# Side-chain changes in a minibinder against a carboxymuconolactone decarboxylase family protein

The target is a bacterial carboxymuconolactone decarboxylase family protein.

Target sequence: MTIASLTTQGGCEPQLTVHINAALNVGLSPDEVIESIMHCIPYTGFPRVLNAIFVAKRIFEERNLLN

Starting binder, the initial baseline: ESFAERIAERIERRIEEALENGLSADIIERFLESLAEPFEEYRDDPSEESLIRLADRGERYIESLEREGYSEKQLSFFFALYMDIVLFFIFSN

Here is the predicted structure of the unmutated complex.
Amino acid sequence: MTIASLTTQGGCEPQLTVHINAALNVGLSPDEVIESIMHCIPYTGFPRVLNAIFVAKRIFEERNLLN
Amino acid sequence: ESFAERIAERIERRIEEALENGLSADIIERFLESLAEPFEEYRDDPSEESLIRLADRGERYIESLEREGYSEKQLSFFFALYMDIVLFFIFSN
């Protein structure tokens, strides 16, 4: 829910980075992180969802999770 | 299996489930065909502006389906499918 809240607010990239990393640290998969962001689409629209996706992508790349 | 490959598999599963639940293959095909030009524009010029245009076109098409009387469940399918296609392009680079 925290990732979803930050996605809907927009402009929260540092806070979003912290919470995405925390989610991965407690065992959420990249797929589960993306799903939580995607559930925001009906409430917030594409630009904010896409911004959150790019934050997540950068973190996944840093952690080598895309292979 | 890469993350992008998992997205592609999810796209396949969404389409299969929609067909099993009675959504016509014709409307799904028309939806995908309507997205070809916006995706080509993004692929040829992947910028913030082209991404916003892609997002706007997807939302406008789904709004047109709403006016045609598709249910909320069907609209959610099209929205999720559209977004998974966007994700596939994002994570395939």
């Amino acid at each position: 829910m925290t990732i979803a809240s930050l996605t809907t607010q927009g402009g929260c990239e540092p806070q979003l980075t912290v919470h995405i990393n925390a989610a991965l640290n407690v065992g959420l998969s990249p797929d589960e992180v993306i799903e939580s962001i995607m559930h925001c689409i009906p409430y917030t629209g594409f630009p904010r969802v896409l911004n959150a996706i790019f934050v997540a992508k950068r973190i996944f790349e840093e952690r080598n999770l895309l292979n | 299996e890469s993350f992008a490959e998992r997205i592609a598999e999810r796209i396949e599963r969404r389409i299969e489930e929609a067909l099993e639940n009675g959504l016509s293959a014709d409307i799904i095909e028309r939806f995908l065909e309507s997205l070809a030009e916006p995706f080509e524009e993004y692929r040829d010029d992947p910028s913030e502006e082209s991404l916003i245009r892609l997002a706007d076109r997807g939302e406008r098409y789904i709004e047109s389906l709403e006016r045609e009387g598709y249910s909320e469940k069907q609209l959610s399918f099209f929205f999720a499918l559209y977004m998974d296609i966007v994700l596939f392009f994002i994570f395939s680079n």

All structures and binding outcomes here are computed predictions, not measurements.

Mutant 1. The binder changes are L to A at position 51 and Y to N at position 82. The predicted result is an improvement. In helix 3, A51 keeps the leucine's contact with target F54 but loses target L50, while position 82 only grazes target F46 either way. Binder E48 gains a hydrogen bond to target N51, and binder I52 reaches target P47, suggesting that the smaller residue lets the helix settle closer. Both changes enter the baseline.

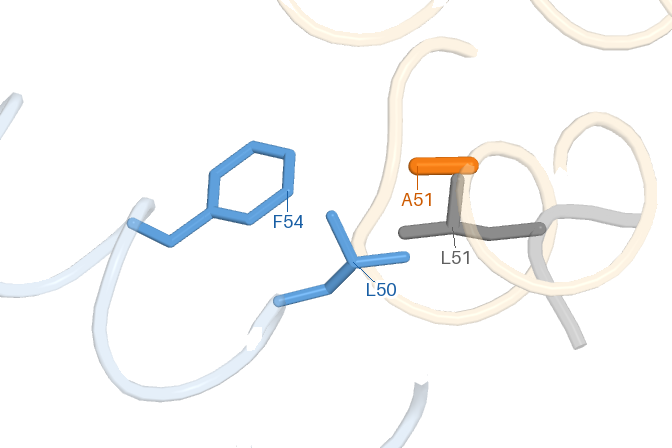
Binder L51A beside target L50 and F54, with the old side chain gray, the new one orange and target residues blue. Dashes in these pictures mark polar contacts in a single prediction; the text follows the consensus of the predictions, so the two can differ.

Mutant 2. The changes are S to L at position 47, A to H at 51 and N to G at 82. Against the target, this mutant is predicted to perform far worse than the baseline. H51 still touches target F54, but positions 47 and 82 lose their faint contacts, and the new contacts of binder E48 and I52 vanish. The larger ring may prop helix 3 away. The baseline stands.

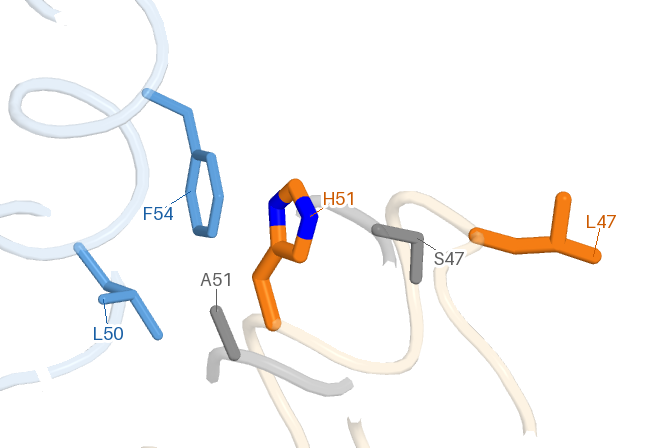
Binder A51H and S47L near target L50 and F54, with the old binder laid onto the new pose.

Mutant 3. The changes are I to F at position 52 and F to I at 91. Next to the baseline, which is retained, predicted binding is far worse, and the complex cannot be modeled reliably. In the baseline, I52 rests on target P47 and L50, and F91, in helix 4, sits among target I34, I53, K57, F60 and L66. Isoleucine may underfill that largely hydrophobic pocket, or F52 may crowd its neighbors.

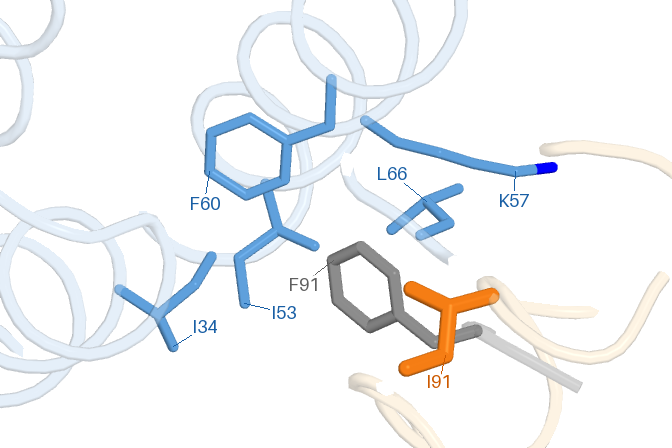
Binder F91I with target I34, I53, K57, F60 and L66.

Mutant 4. The changes are F to L at position 3 and I to L at 52. The predicted effect is neutral, so neither is kept. In helix 1, L3 retains target I34 and the backbone hydrogen bond to target L66, trading packing against P30, D31 and L66 for F60. Binder L52 adds target F46 to P47 and L50. Both sites appear to tolerate this conservative hydrophobic exchange.

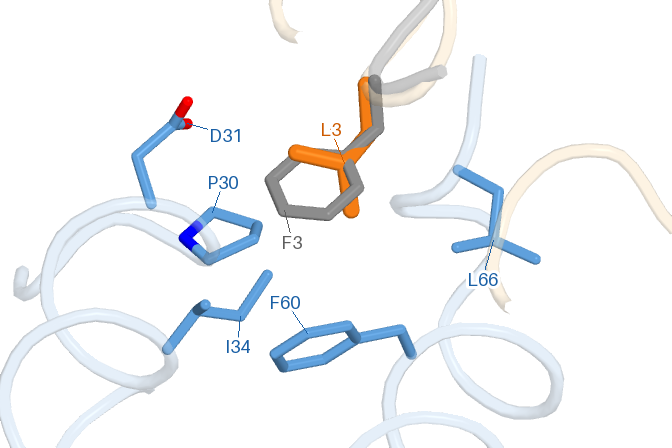
Binder F3L with target P30, D31, I34, F60 and L66.

Mutant 5. The changes are R to A at position 6, I to L at 52 and M to I at 83. The mutant is predicted to perform on par with the baseline and is not adopted. The salt bridge from position 6 to target D31 disappears, but binder R10 forms one, perhaps compensating. I83 keeps target M38 and I41 and loses target F46, which L52 now touches.

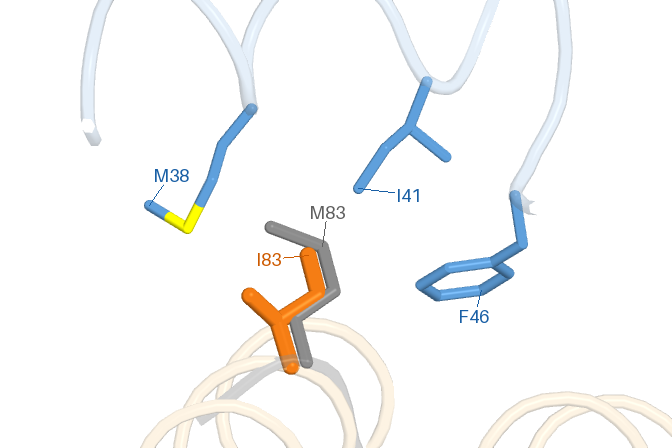
Binder M83I with target M38, I41 and F46.

Mutant 6. The changes are E to Y at position 1 and A to F at 51. Predicted binding is far worse than for the baseline, which stays. Position 1 loses only a glancing contact with target N67. F51 meets target F54, but, as with histidine, binder E48 loses target N51 and binder I52 loses target P47. The repeat implicates bulk at position 51.

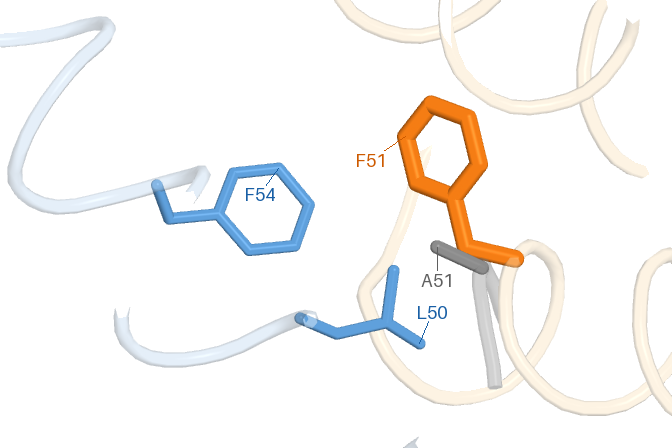
Binder A51F with target L50 and F54.

Mutant 7. The changes are E to Q at position 48, A to W at 51 and N to W at 82. The prediction is a large setback, and all are discarded. W51 touches target L50 and F54, and W82 touches target F46. However, Q48 loses the glutamate's hold on target N51 and F54, and I52 leaves target P47 and L50. The large rings apparently gain local contact at their neighbors' expense.

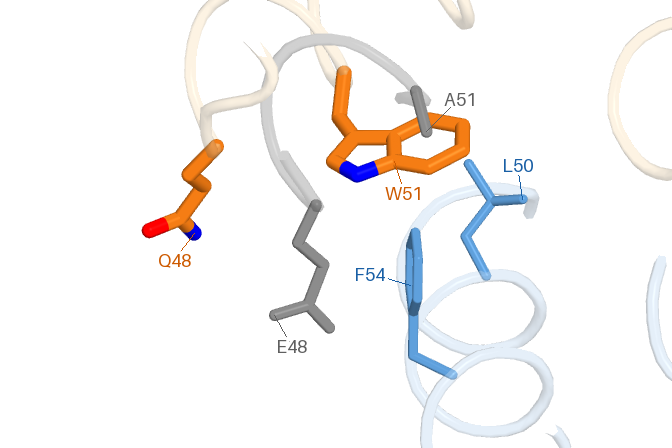
Binder E48Q and A51W near target L50 and F54, with the old binder laid onto the new pose.

Mutant 8. The changes are E to D at position 48 and M to F at 83. This mutant is expected to perform far worse than the baseline and is dropped. D48, one methylene shorter, keeps target F54 but no longer hydrogen-bonds to target N51. F83 adds target V49 and I53, yet binder L87 loses target M38 and binder I52 loses target P47. Either shortened reach or crowding could be responsible.

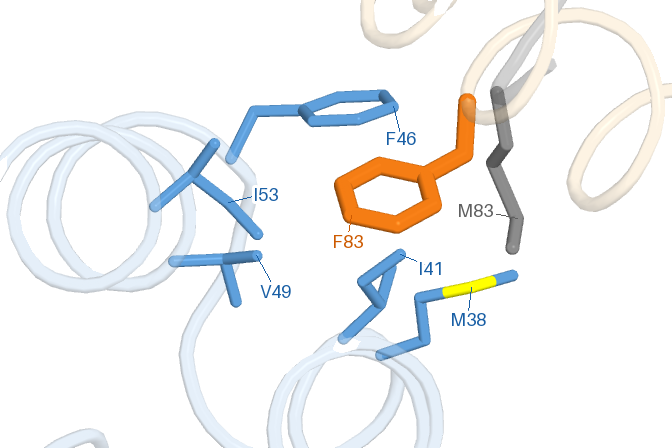
Binder M83F with target M38, I41, F46, V49 and I53.

Mutant 9. The changes are F to L at position 3 and E to D at 48. Modeled binding is far worse, leaving the baseline in place. L3 contacts target I34, F60 and L66, while the hydrogen bond to target N51 and the contact of I52 with target P47 are again lost. Because L3 is tolerated in mutant 4, aspartate is the likelier cause: the same charge seems insufficient without glutamate's length.

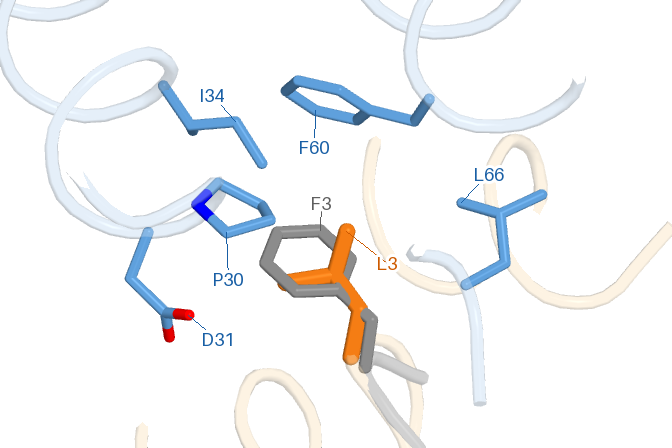
Binder F3L with target P30, D31, I34, F60 and L66.

Mutant 10. The changes are S to W at position 2 and N to T at 93, both in terminal loops. The computed outcome is a large setback, so neither is kept. W2 lies against target N67, which serine only brushes, and position 93 remains marginal to target K57. Binder F3 loses its backbone hydrogen bond to target L66, possibly because the adjacent tryptophan displaces the chain.

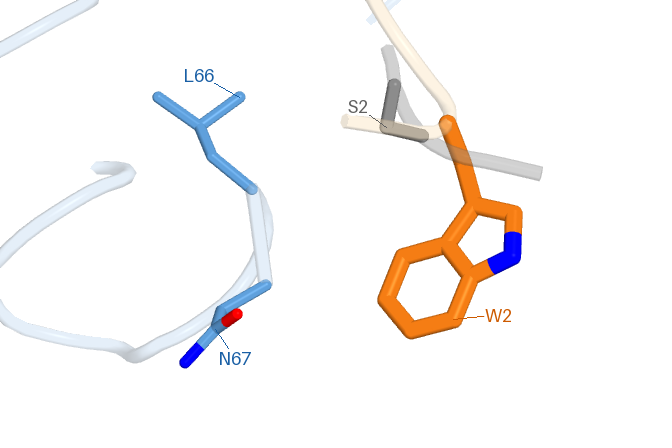
Binder S2W with target L66 and N67.

Mutant 11. The changes are E to D at position 48, I to V at 90 and F to W at 91. Predicted performance falls far below the baseline, which is retained, and no dependable placement emerges. Baseline I90 contacts target I53 and F54, with a backbone hydrogen bond to target K57. Valine may reach less far and tryptophan may overfill the neighboring pocket, but the already suspect D48 prevents attribution.

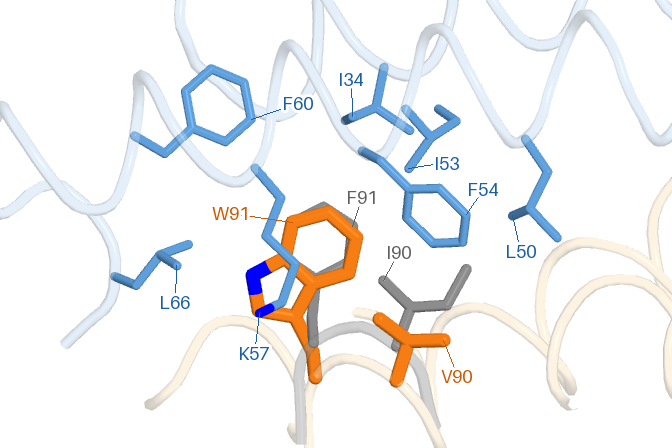
Binder I90V and F91W with target I34, L50, I53, F54, K57, F60 and L66.

Mutant 12. The changes are E to M at position 1 and E to A at 59. Next to the baseline, this mutant is predicted to bind better. M1 makes no lasting contact, and A59, in helix 3, touches target F46 just as glutamate does. Removing a carboxylate from beside an aromatic ring may ease burial, although neither change is tested alone. Both join the baseline.

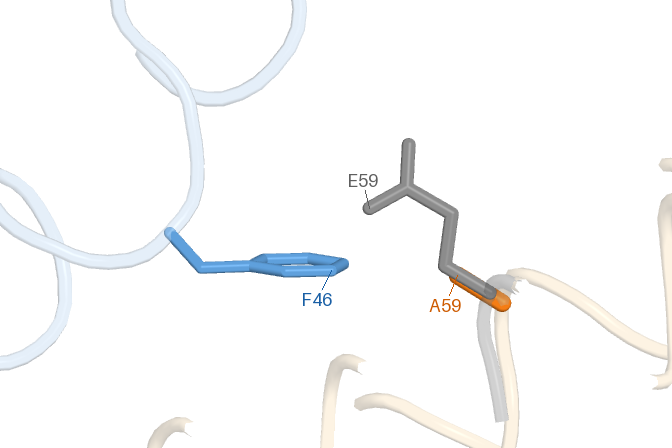
Binder E59A with target F46.

Mutant 13. The changes are F to R at position 3, I to W at 52 and N to Q at 93. The prediction is a large setback, with no trustworthy complex, and the baseline holds. Arginine brings a charge where F3 covers target P30, D31, I34 and L66, and tryptophan may be too large against target P47 and L50. The effect on the backbone hydrogen bond between position 93 and target K57 is unknown.

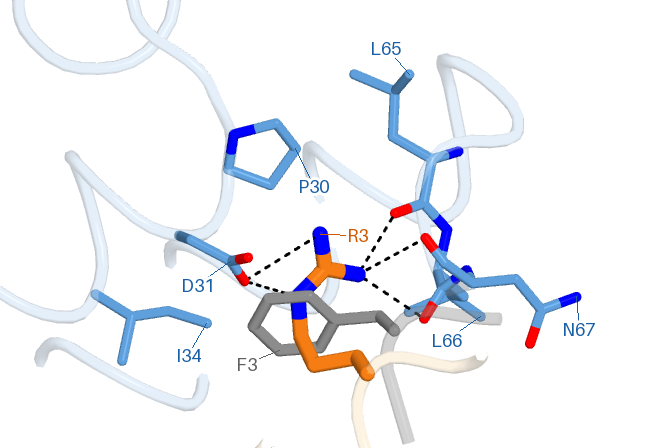
Binder F3R with target P30, D31, I34, L65, L66 and N67.

Mutant 14. The changes are R to A at position 43, K to R at 73 and N to Y at 82, the last restoring the starting residue. The mutant is predicted to perform better than the baseline and replaces it. These positions, in helices 2 and 4, make no persistent target contact before or after, so contacts do not explain the gain.

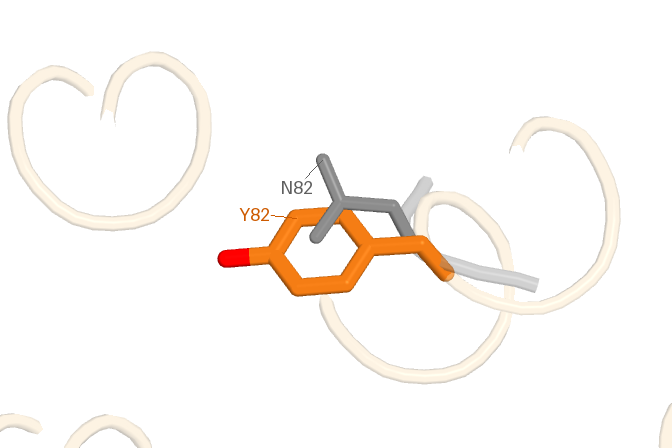
Binder N82Y, with no target residue close enough to be drawn.

Mutant 15. The changes are I to W at position 52, A to E at 55 and F to E at 91. Predicted binding is far worse, the binding mode is uncertain, and none is kept. Baseline A55 lies against target F46 and F91 fills its pocket, so both glutamates would bring charge to largely nonpolar surfaces. W52 may again add excess bulk.

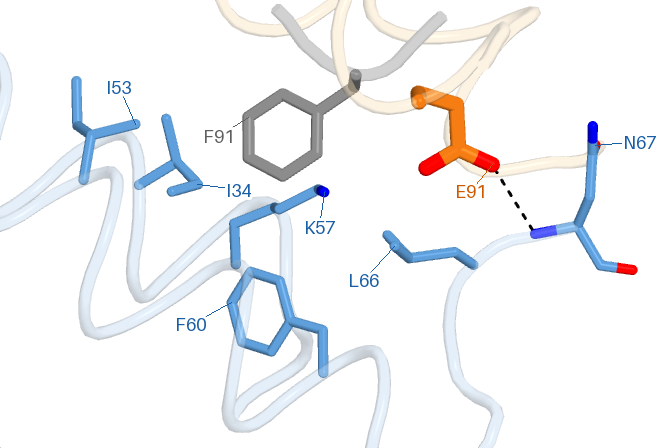
Binder F91E with target I34, I53, K57, F60, L66 and N67.

Mutant 16. The changes are S to A at position 2, F to S at 3 and A to N at 59. The model indicates a large setback and gives no reliable arrangement, so the baseline remains. Baseline S2 touches target N67, F3 covers the patch around target I34, and A59 meets target F46. Losing the ring of F3 is a plausible cause, though a polar N59 could contribute.

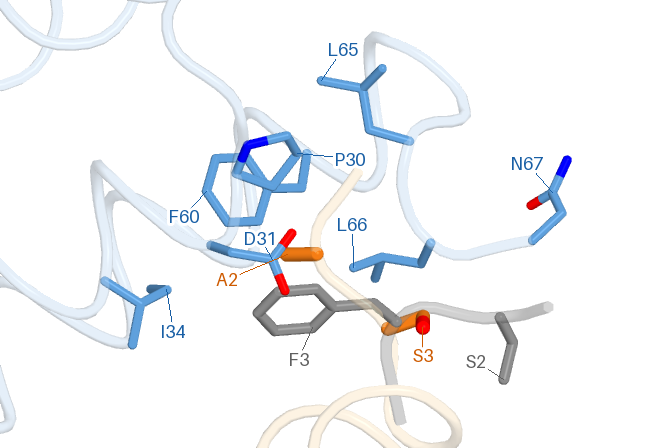
Binder S2A and F3S near target P30, D31, I34, F60, L65, L66 and N67, with the mutant laid onto the earlier design's pose.

The best design overall is mutant 14, which has a confidently modeled interface and is predicted to bind far better than the start. Its net changes are E to M at 1, R to A at 43, L to A at 51, E to A at 59 and K to R at 73.

Final sequence: MSFAERIAERIERRIEEALENGLSADIIERFLESLAEPFEEYADDPSEESAIRLADRGARYIESLEREGYSERQLSFFFALYMDIVLFFIFSN

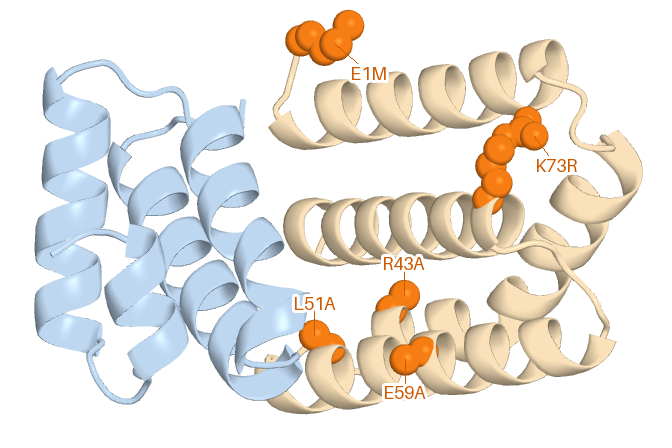
The whole final complex, with the target pale blue, the binder pale orange and side chains differing from the start as orange spheres.

The predictions favor a mostly hydrophobic interface of closely fitted side chains. Binder helix 4 supplies F91 for the pocket between target I34 and F60, I90 and L87 against target I53, and methionine or isoleucine at 83 against target M38. Position 3 suits phenylalanine or leucine, with its backbone hydrogen-bonded to target L66, and a nearby arginine pairs with target D31. Binder helix 3 favors alanine at 51 against target F54, alanines at 55 and 59 against target F46, isoleucine or leucine at 52, and a glutamate at 48 that reaches target N51.

Although all come from combined changes, the predicted setbacks argue against rings at binder positions 51 and 52, tryptophan at 2, aspartate or glutamine at 48, polar or charged residues at 3 and 55, and replacement of F91.